Mutating a minibinder against a Parcubacteria host attachment protein

The target is a host attachment protein from the Parcubacteria group.

Target sequence: MKISQKFPQFEKEKALIIVAGRLETDFHIAFGGEITKVASFKITKPRYSDREGFVARASGGKAVSGGPSYSIDKEKINSDFLKVFKEKIKPFSQDKKIGRVYLFAESHVVNEIQKFLPVNLKNKIKEVVRGNYSKNHLFDLLEIISAKRS

Starting binder sequence: SERERELEREDRRLKKEVGVIYHSISDLMEALGGDASDLQPFVDNLDEMLMSAYDEDNIEERVAKLRDAEKFAKFVLAKLERREEEVEEAQ

Computed backbone of the complex, before any changes:
Amino acid sequence: MKISQKFPQFEKEKALIIVAGRLETDFHIAFGGEITKVASFKITKPRYSDREGFVARASGGKAVSGGPSYSIDKEKINSDFLKVFKEKIKPFSQDKKIGRVYLFAESHVVNEIQKFLPVNLKNKIKEVVRGNYSKNHLFDLLEIISAKRS
Amino acid sequence: SERERELEREDRRLKKEVGVIYHSISDLMEALGGDASDLQPFVDNLDEMLMSAYDEDNIEERVAKLRDAEKFAKFVLAKLERREEEVEEAQ
Repeated sequence: MKISQKFPQFEKEKALIIVAGRLETDFHIAFGGEITKVASFKITKPRYSDREGFVARASGGKAVSGGPSYSIDKEKINSDFLKVFKEKIKPFSQDKKIGRVYLFAESHVVNEIQKFLPVNLKNKIKEVVRGNYSKNHLFDLLEIISAKRS
Repeated sequence: SERERELEREDRRLKKEVGVIYHSISDLMEALGGDASDLQPFVDNLDEMLMSAYDEDNIEERVAKLRDAEKFAKFVLAKLERREEEVEEAQ
């Protein structure tokens, strides 16, 4: 995707833009006036809706989703997220042309991501934008990056 | 002015809606791969529309361009969703 002339063109060095949502993360490289999604992953969420509907029809008894079950699944979702993130970030730590890192993530995810970032990438973080931006268009993200640099 | 604040709210609303639709389009294009390659020109046109909208400094013109982009994005998404159904039925 071409970067609009309104935004930074990233001519000197690659920028790694990490967009971590609740169940997914996208990795973008911005360089030479172009931005491209170069990696992504998604975490399979629990089947609470299917589970509730299926059990209610099959047994005539009631299965209750939520409560303790919800709390356990949230911890597993977070653990699975960080495991996959650690695997997916490794190739970027080996790319010496990456000179800038931008991280879009919610506060609790930011702390965990920073623990697992290789030192060479952590030292290149230019901005941490707190929130879930997984559904924002890349131009919205570039607009935020541009505004914070002034 | 109140008019300007209304336009700013509409601008933000449209960008949010387009972002959601574009994410779904991107996911379907990836999932379908070669089965959706003939639909790539529609995505390319959407990309051009969004670049034109984001380059527009006049907020009234930008909102109009974003409304057009949203309508076209919904059209592209509907074509991809239909293609997904066709591929699933053939399996």

Every structure and effect reported here comes from computational prediction rather than measurement.

1. The binder's Asp47, in helix 2, only grazes the target's Met1. What does p.Asp47Ser do to target engagement? Probably weakens it, so the starting design remains the current lead. The model finds no reliable placement for the mutant, and so faint an original contact does little to explain why.

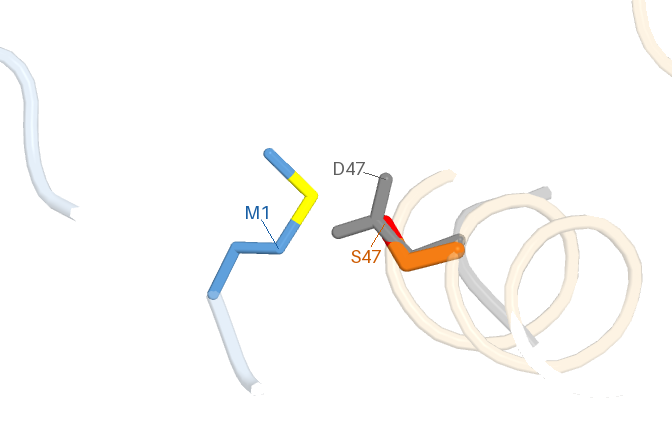
p.Asp47Ser near target Met1, with the old side chain gray, the new one orange and target residues blue. Dashes in these pictures mark polar contacts in a single prediction; the text counts only contacts that most of the models share.

2. Asp27, in binder helix 1, forms a salt bridge with the target's Lys42. Can we order p.Asp27Met without worrying about losing binding? Yes, predicted binding improves, and this mutant becomes the current lead. Methionine gives up the charge pair and touches Lys42 only lightly. Perhaps a long nonpolar side chain suits the hydrocarbon stem of that lysine.

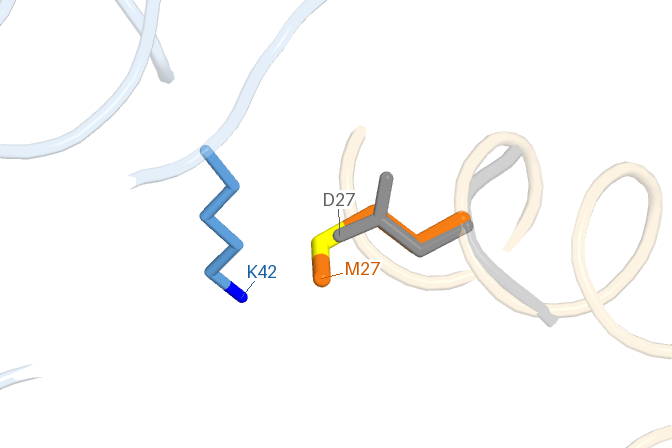
p.Asp27Met beside target Lys42.

3. Binder Asp55, in helix 2, hydrogen-bonds to the target's Ser4. Is p.Asp55Phe good or bad for binding? Very bad, the prediction says, and no dependable binding arrangement emerges. Phenylalanine cannot make that hydrogen bond, and its ring may be too bulky for the site.

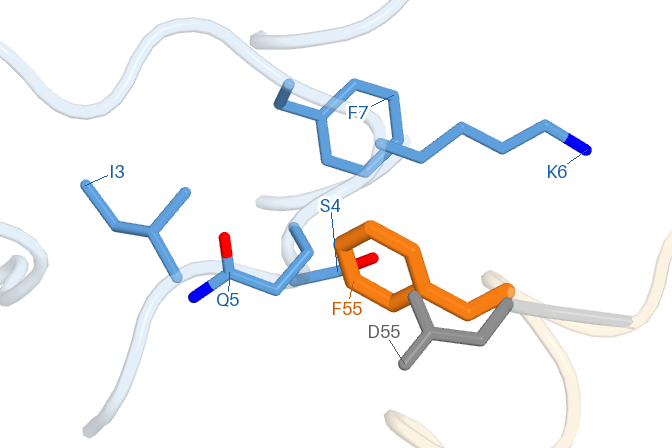
p.Asp55Phe laid onto the earlier design's pose, with target residues Ile3 through Phe7.

4. In the current lead, Lys15 of helix 1 just brushes the target's Asp140 and Glu143. Where does p.Lys15His land relative to that design? Far below it in the prediction, with no trustworthy docking. A stiff, mostly neutral ring may fit poorly beside these acids, though such light contacts leave the size of the drop unexplained.

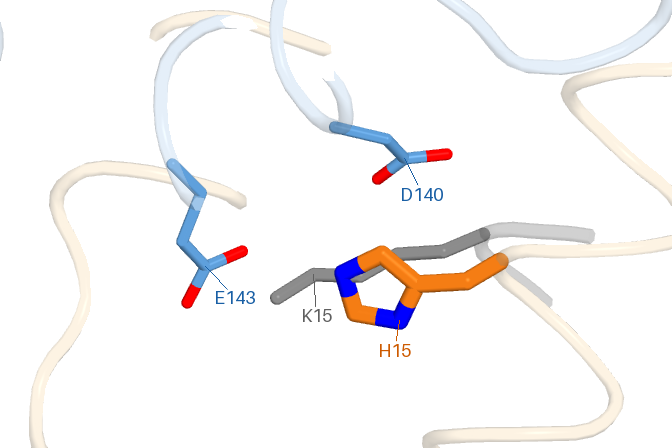
p.Lys15His near target Asp140 and Glu143.

5. The binder's Met27 makes glancing contact with target Lys42. How does p.Met27Ser affect engagement? It probably becomes much weaker, and the model cannot settle on a complex. Serine offers neither aspartate's charge nor methionine's nonpolar reach, so it may have nothing with which to hold the lysine.

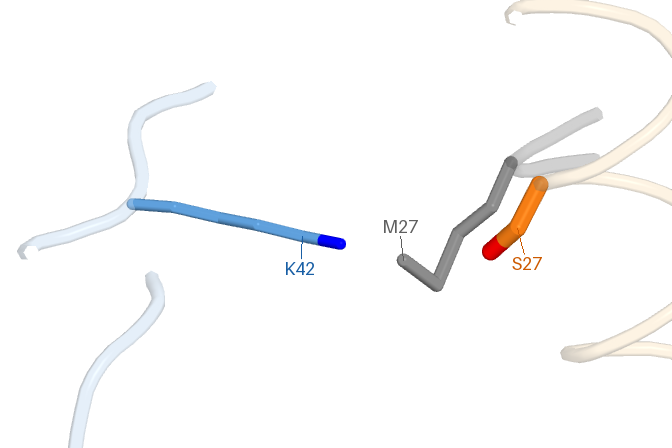
p.Met27Ser beside target Lys42.

6. His23, in binder helix 1, hydrogen-bonds to the backbone of target Ser134 and rests against target Lys135. Is p.His23Ser safe to order without losing binding? No, binding likely drops sharply, and the mutant's position on the target is uncertain. Histidine supplies a polar group and a flat packing surface together, and serine is probably too short to replace either.

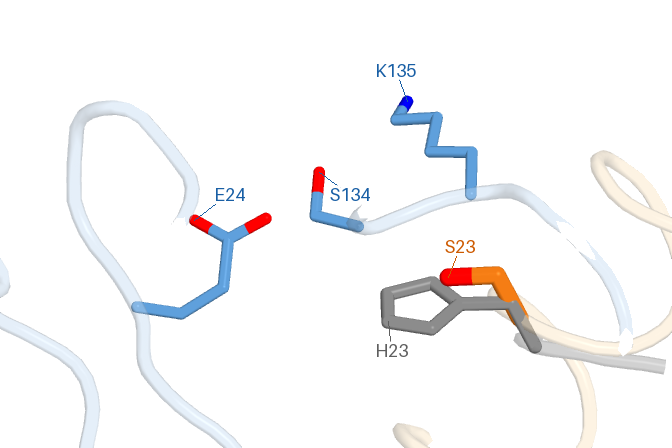
p.His23Ser with target Glu24, Ser134 and Lys135.

7. Met51, in binder helix 2, lies against the target's Lys2 and Ser4. Good or bad for binding: p.Met51Leu? Good, by prediction, and the current lead now carries both Met27 and Leu51. Leucine keeps both contacts and adds target Phe139, while binder Asp55 gains a hydrogen bond to the backbone of target Gln5. The branched, less flexible side chain plausibly fits more snugly against the aromatic ring.

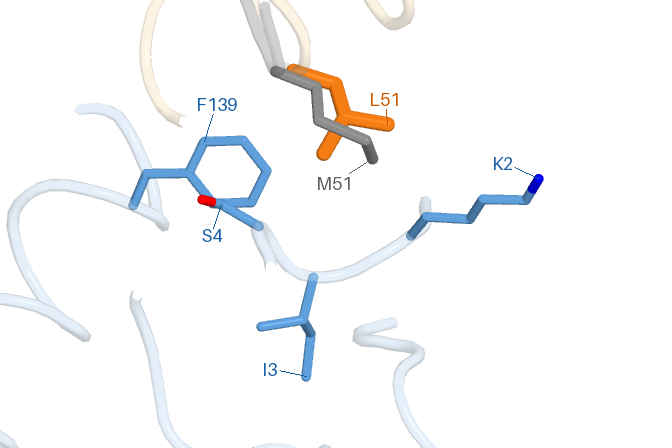
p.Met51Leu among target Lys2, Ile3, Ser4 and Phe139.

8. Binder Asp55 now hydrogen-bonds to target Ser4 and to the backbone of Gln5, a residue it also leans on. Where does p.Asp55His fall against the current lead? Below it, as modelled. Histidine only skims target Ser4, Gln5 and Lys6. Binder Lys15 gains a salt bridge with target Glu143, but that apparently cannot make up for the lost hydrogen bonds.

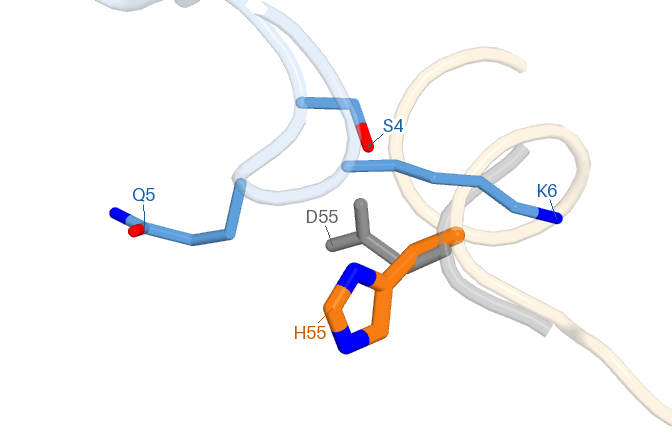
p.Asp55His beside target Ser4, Gln5 and Lys6.

9. Tyr22, in binder helix 1, sits against the target's Met1 and His137. What follows for engagement from p.Tyr22Arg? It is probably much weaker. The binder adopts a different pose, in which arginine has no lasting contact with the target. The aromatic ring likely helps seat the helix in a way that a flexible, charged chain cannot.

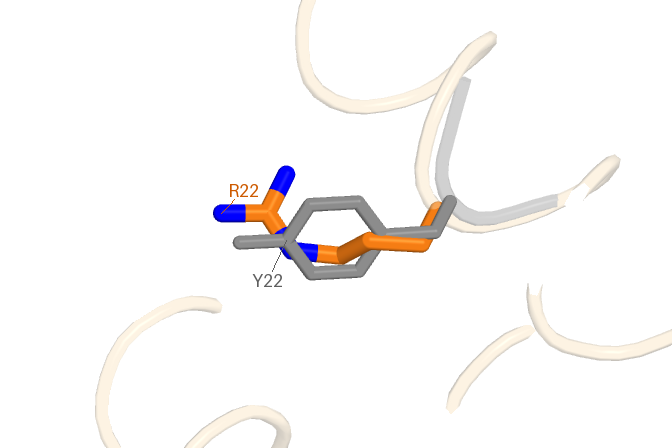
p.Tyr22Arg with the old binder laid onto the new pose, and no target residue near enough to draw.

10. Glu30, in binder helix 1, makes a salt bridge with target Lys37. Can we order p.Glu30Leu and expect to keep binding? No, a steep fall is predicted. Leucine still lies against Lys37. Elsewhere, binder Asp47 replaces Tyr22 against target Met1, Tyr54 gains a backbone hydrogen bond with target Lys6, and Asp55 loses its bond to target Gln5. The charge pair seems to matter here, so what helps beside one lysine need not help beside another.

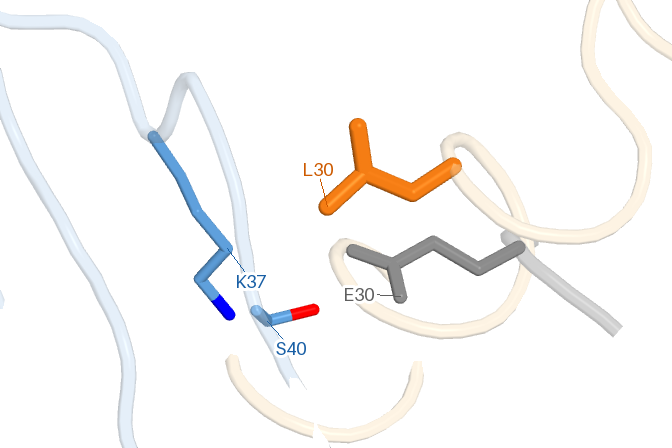
p.Glu30Leu with target Lys37 and Ser40.

11. The binder's Leu51 nestles against target Lys2, Ser4 and Phe139. Does p.Leu51Ile help or hurt binding? It hurts, in the model. Isoleucine keeps Lys2 and Phe139 but loses Ser4, and binder Asp47 takes over from Tyr22 at target Met1. The two side chains are isomers, which suggests that shape matters: isoleucine branches closer to the backbone and may fill this space less well.

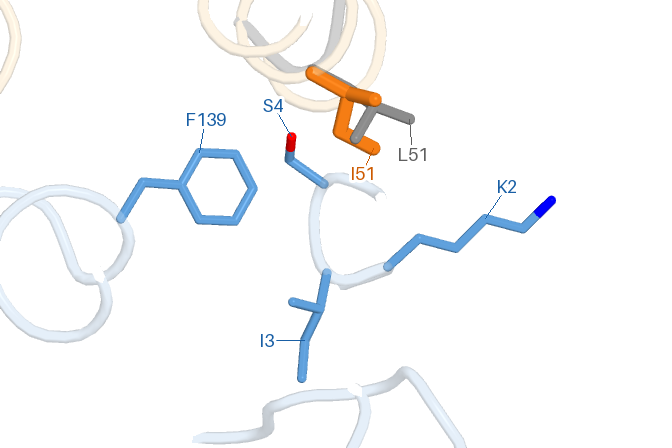
p.Leu51Ile among target Lys2, Ile3, Ser4 and Phe139.

12. In the current lead, Met27 rests on the target's Lys42. Where does p.Met27Leu land by comparison? On par in predicted binding, so methionine stays. Leucine touches Lys42 more lightly at no evident cost. This position appears to favor a sizeable nonpolar side chain without demanding one exact shape.

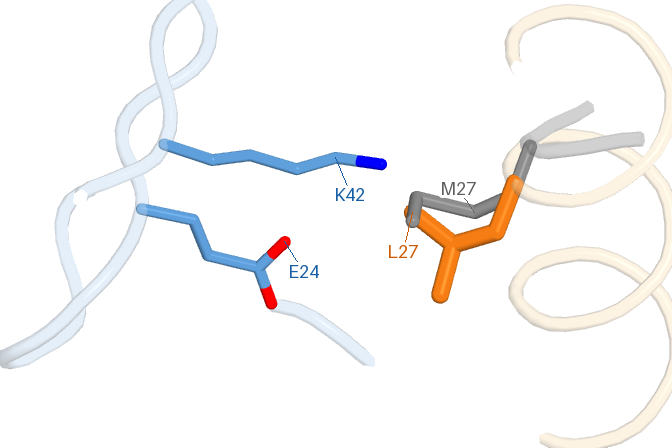
p.Met27Leu with target Glu24 and Lys42.

13. Binder Lys15 is in only marginal contact with target Asp140 and Glu143. What is the consequence of p.Lys15Val for engagement? Probably little or none, and lysine is retained. Valine grazes Asp140, and binder Tyr22 loses contact with target Met1. A positive charge therefore seems dispensable here, so histidine's poor showing cannot be put down to lost charge alone.

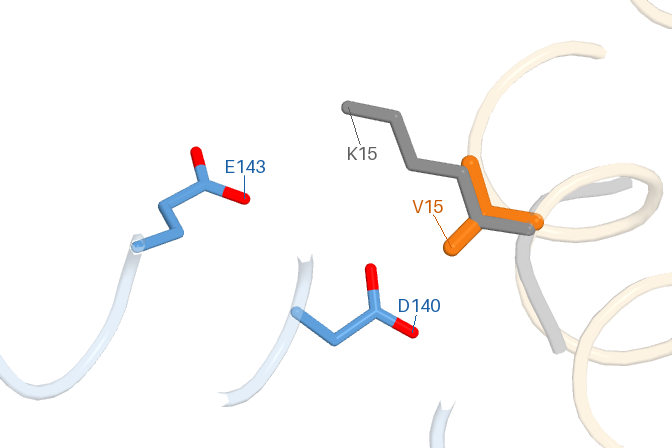
p.Lys15Val near target Asp140 and Glu143.

14. Leu50, in binder helix 2, presses against the target's His137. Could we order p.Leu50Phe with no fear for binding? No, binding is expected to fall a long way. Phenylalanine still meets His137, so the contacts do not explain the loss. The larger ring may simply be hard to accommodate.

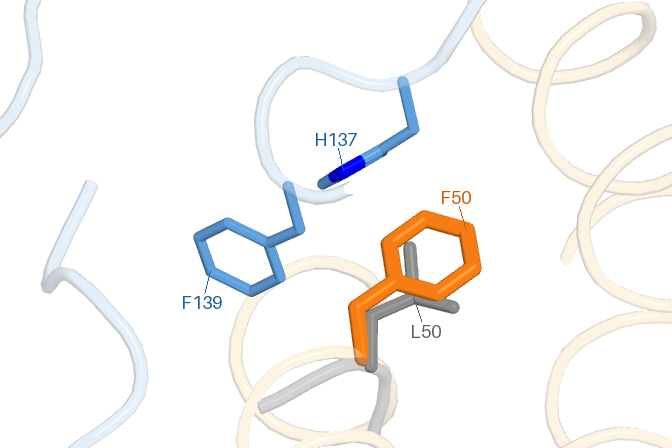
p.Leu50Phe with target His137 and Phe139.

15. Tyr54, in binder helix 2, lies against target Phe7 and Phe139 and hydrogen-bonds to target Asp140. Is p.Tyr54Ser good or bad for binding? Very bad by prediction, with no convincing placement on the target. Serine keeps a hydroxyl but lacks the ring, which probably both covers the phenylalanines and carries that hydroxyl out to the aspartate.

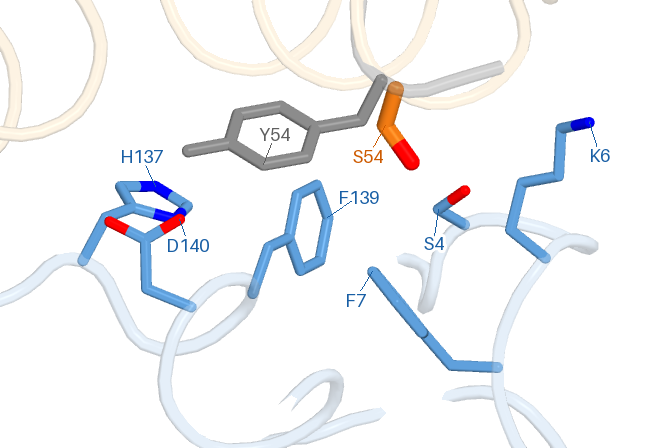
p.Tyr54Ser laid onto the earlier design's pose, with target Ser4, Lys6, Phe7, His137, Phe139 and Asp140.

16. Binder Asp55 still holds target Ser4 and the Gln5 backbone through hydrogen bonds. Where does p.Asp55Pro stand relative to the current lead? Below it, according to the model. Proline rests on target Lys6 instead. Binder Lys15 pairs with target Glu143, and Tyr54 loses contact with target Phe7. Proline's side chain cannot form hydrogen bonds and may also strain helix 2, either of which could explain the decline.

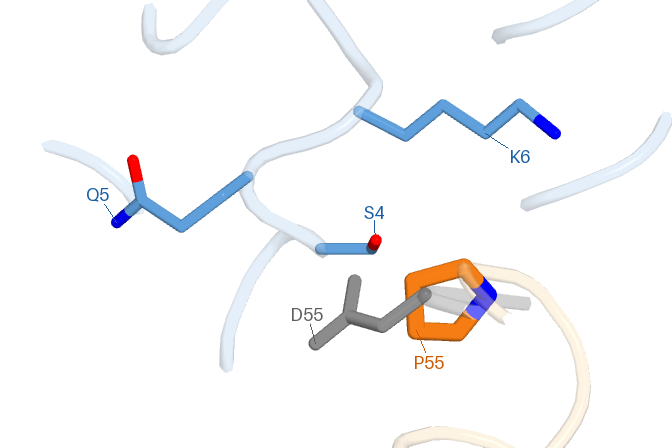
p.Asp55Pro beside target Ser4, Gln5 and Lys6.

17. With binder Asp55 making those same contacts to target Ser4 and Gln5, what does p.Asp55Ser do to engagement? Probably strengthens it greatly, and this mutant becomes the current lead. Serine keeps the hydrogen bond to Ser4 and lets go of Gln5. Binder Lys15 forms a salt bridge with target Glu143, and Tyr54 leaves target Phe7, but both shifts also accompany proline, so they cannot alone explain the gain. More likely, a small neutral side chain that still bonds to Ser4 suits this spot best.

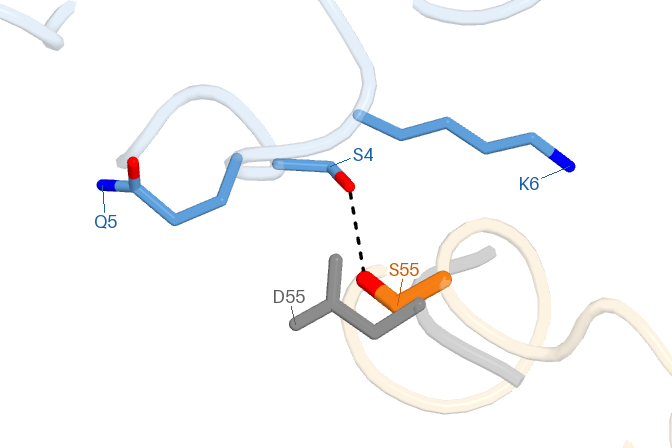
p.Asp55Ser beside target Ser4, Gln5 and Lys6.

The best design overall is p.Asp27Met + p.Met51Leu + p.Asp55Ser. It is predicted to bind far better than the starting design, with a confidently modelled interface.

Final binder sequence: SERERELEREDRRLKKEVGVIYHSISMLMEALGGDASDLQPFVDNLDEMLLSAYSEDNIEERVAKLRDAEKFAKFVLAKLERREEEVEEAQ

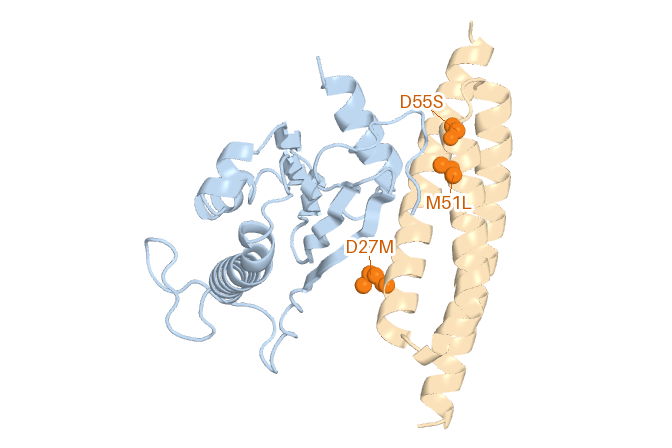
The final complex, with the target pale blue, the binder pale orange and side chains that differ from the start as orange spheres.

So what does this target want from a binder? On helix 2, the predictions favor leucine at 50 against target His137, leucine at 51 against target Lys2, Ser4 and Phe139, and tyrosine at 54 to cover target Phe139 and bond to Asp140. At 55 they favor a small hydrogen-bonding partner for target Ser4. Asp47 is worth keeping, though the reason is unclear.

On helix 1, they favor the rings of Tyr22 and His23 against target His137 and Lys135 respectively, methionine or leucine at 27 beside target Lys42, and glutamate at 30 to pair with target Lys37. Position 15 accepts lysine or valine. Binder Val20 makes a backbone hydrogen bond with target Lys135, and binder Asp57 pairs with target Lys6, but neither is tested by mutation.

The predictions argue against shrinking binder positions 23, 27, 47 or 54 to serine, and against histidine at 15, arginine at 22, leucine at 30, phenylalanine at 50, isoleucine at 51, and bulky rings or proline at 55.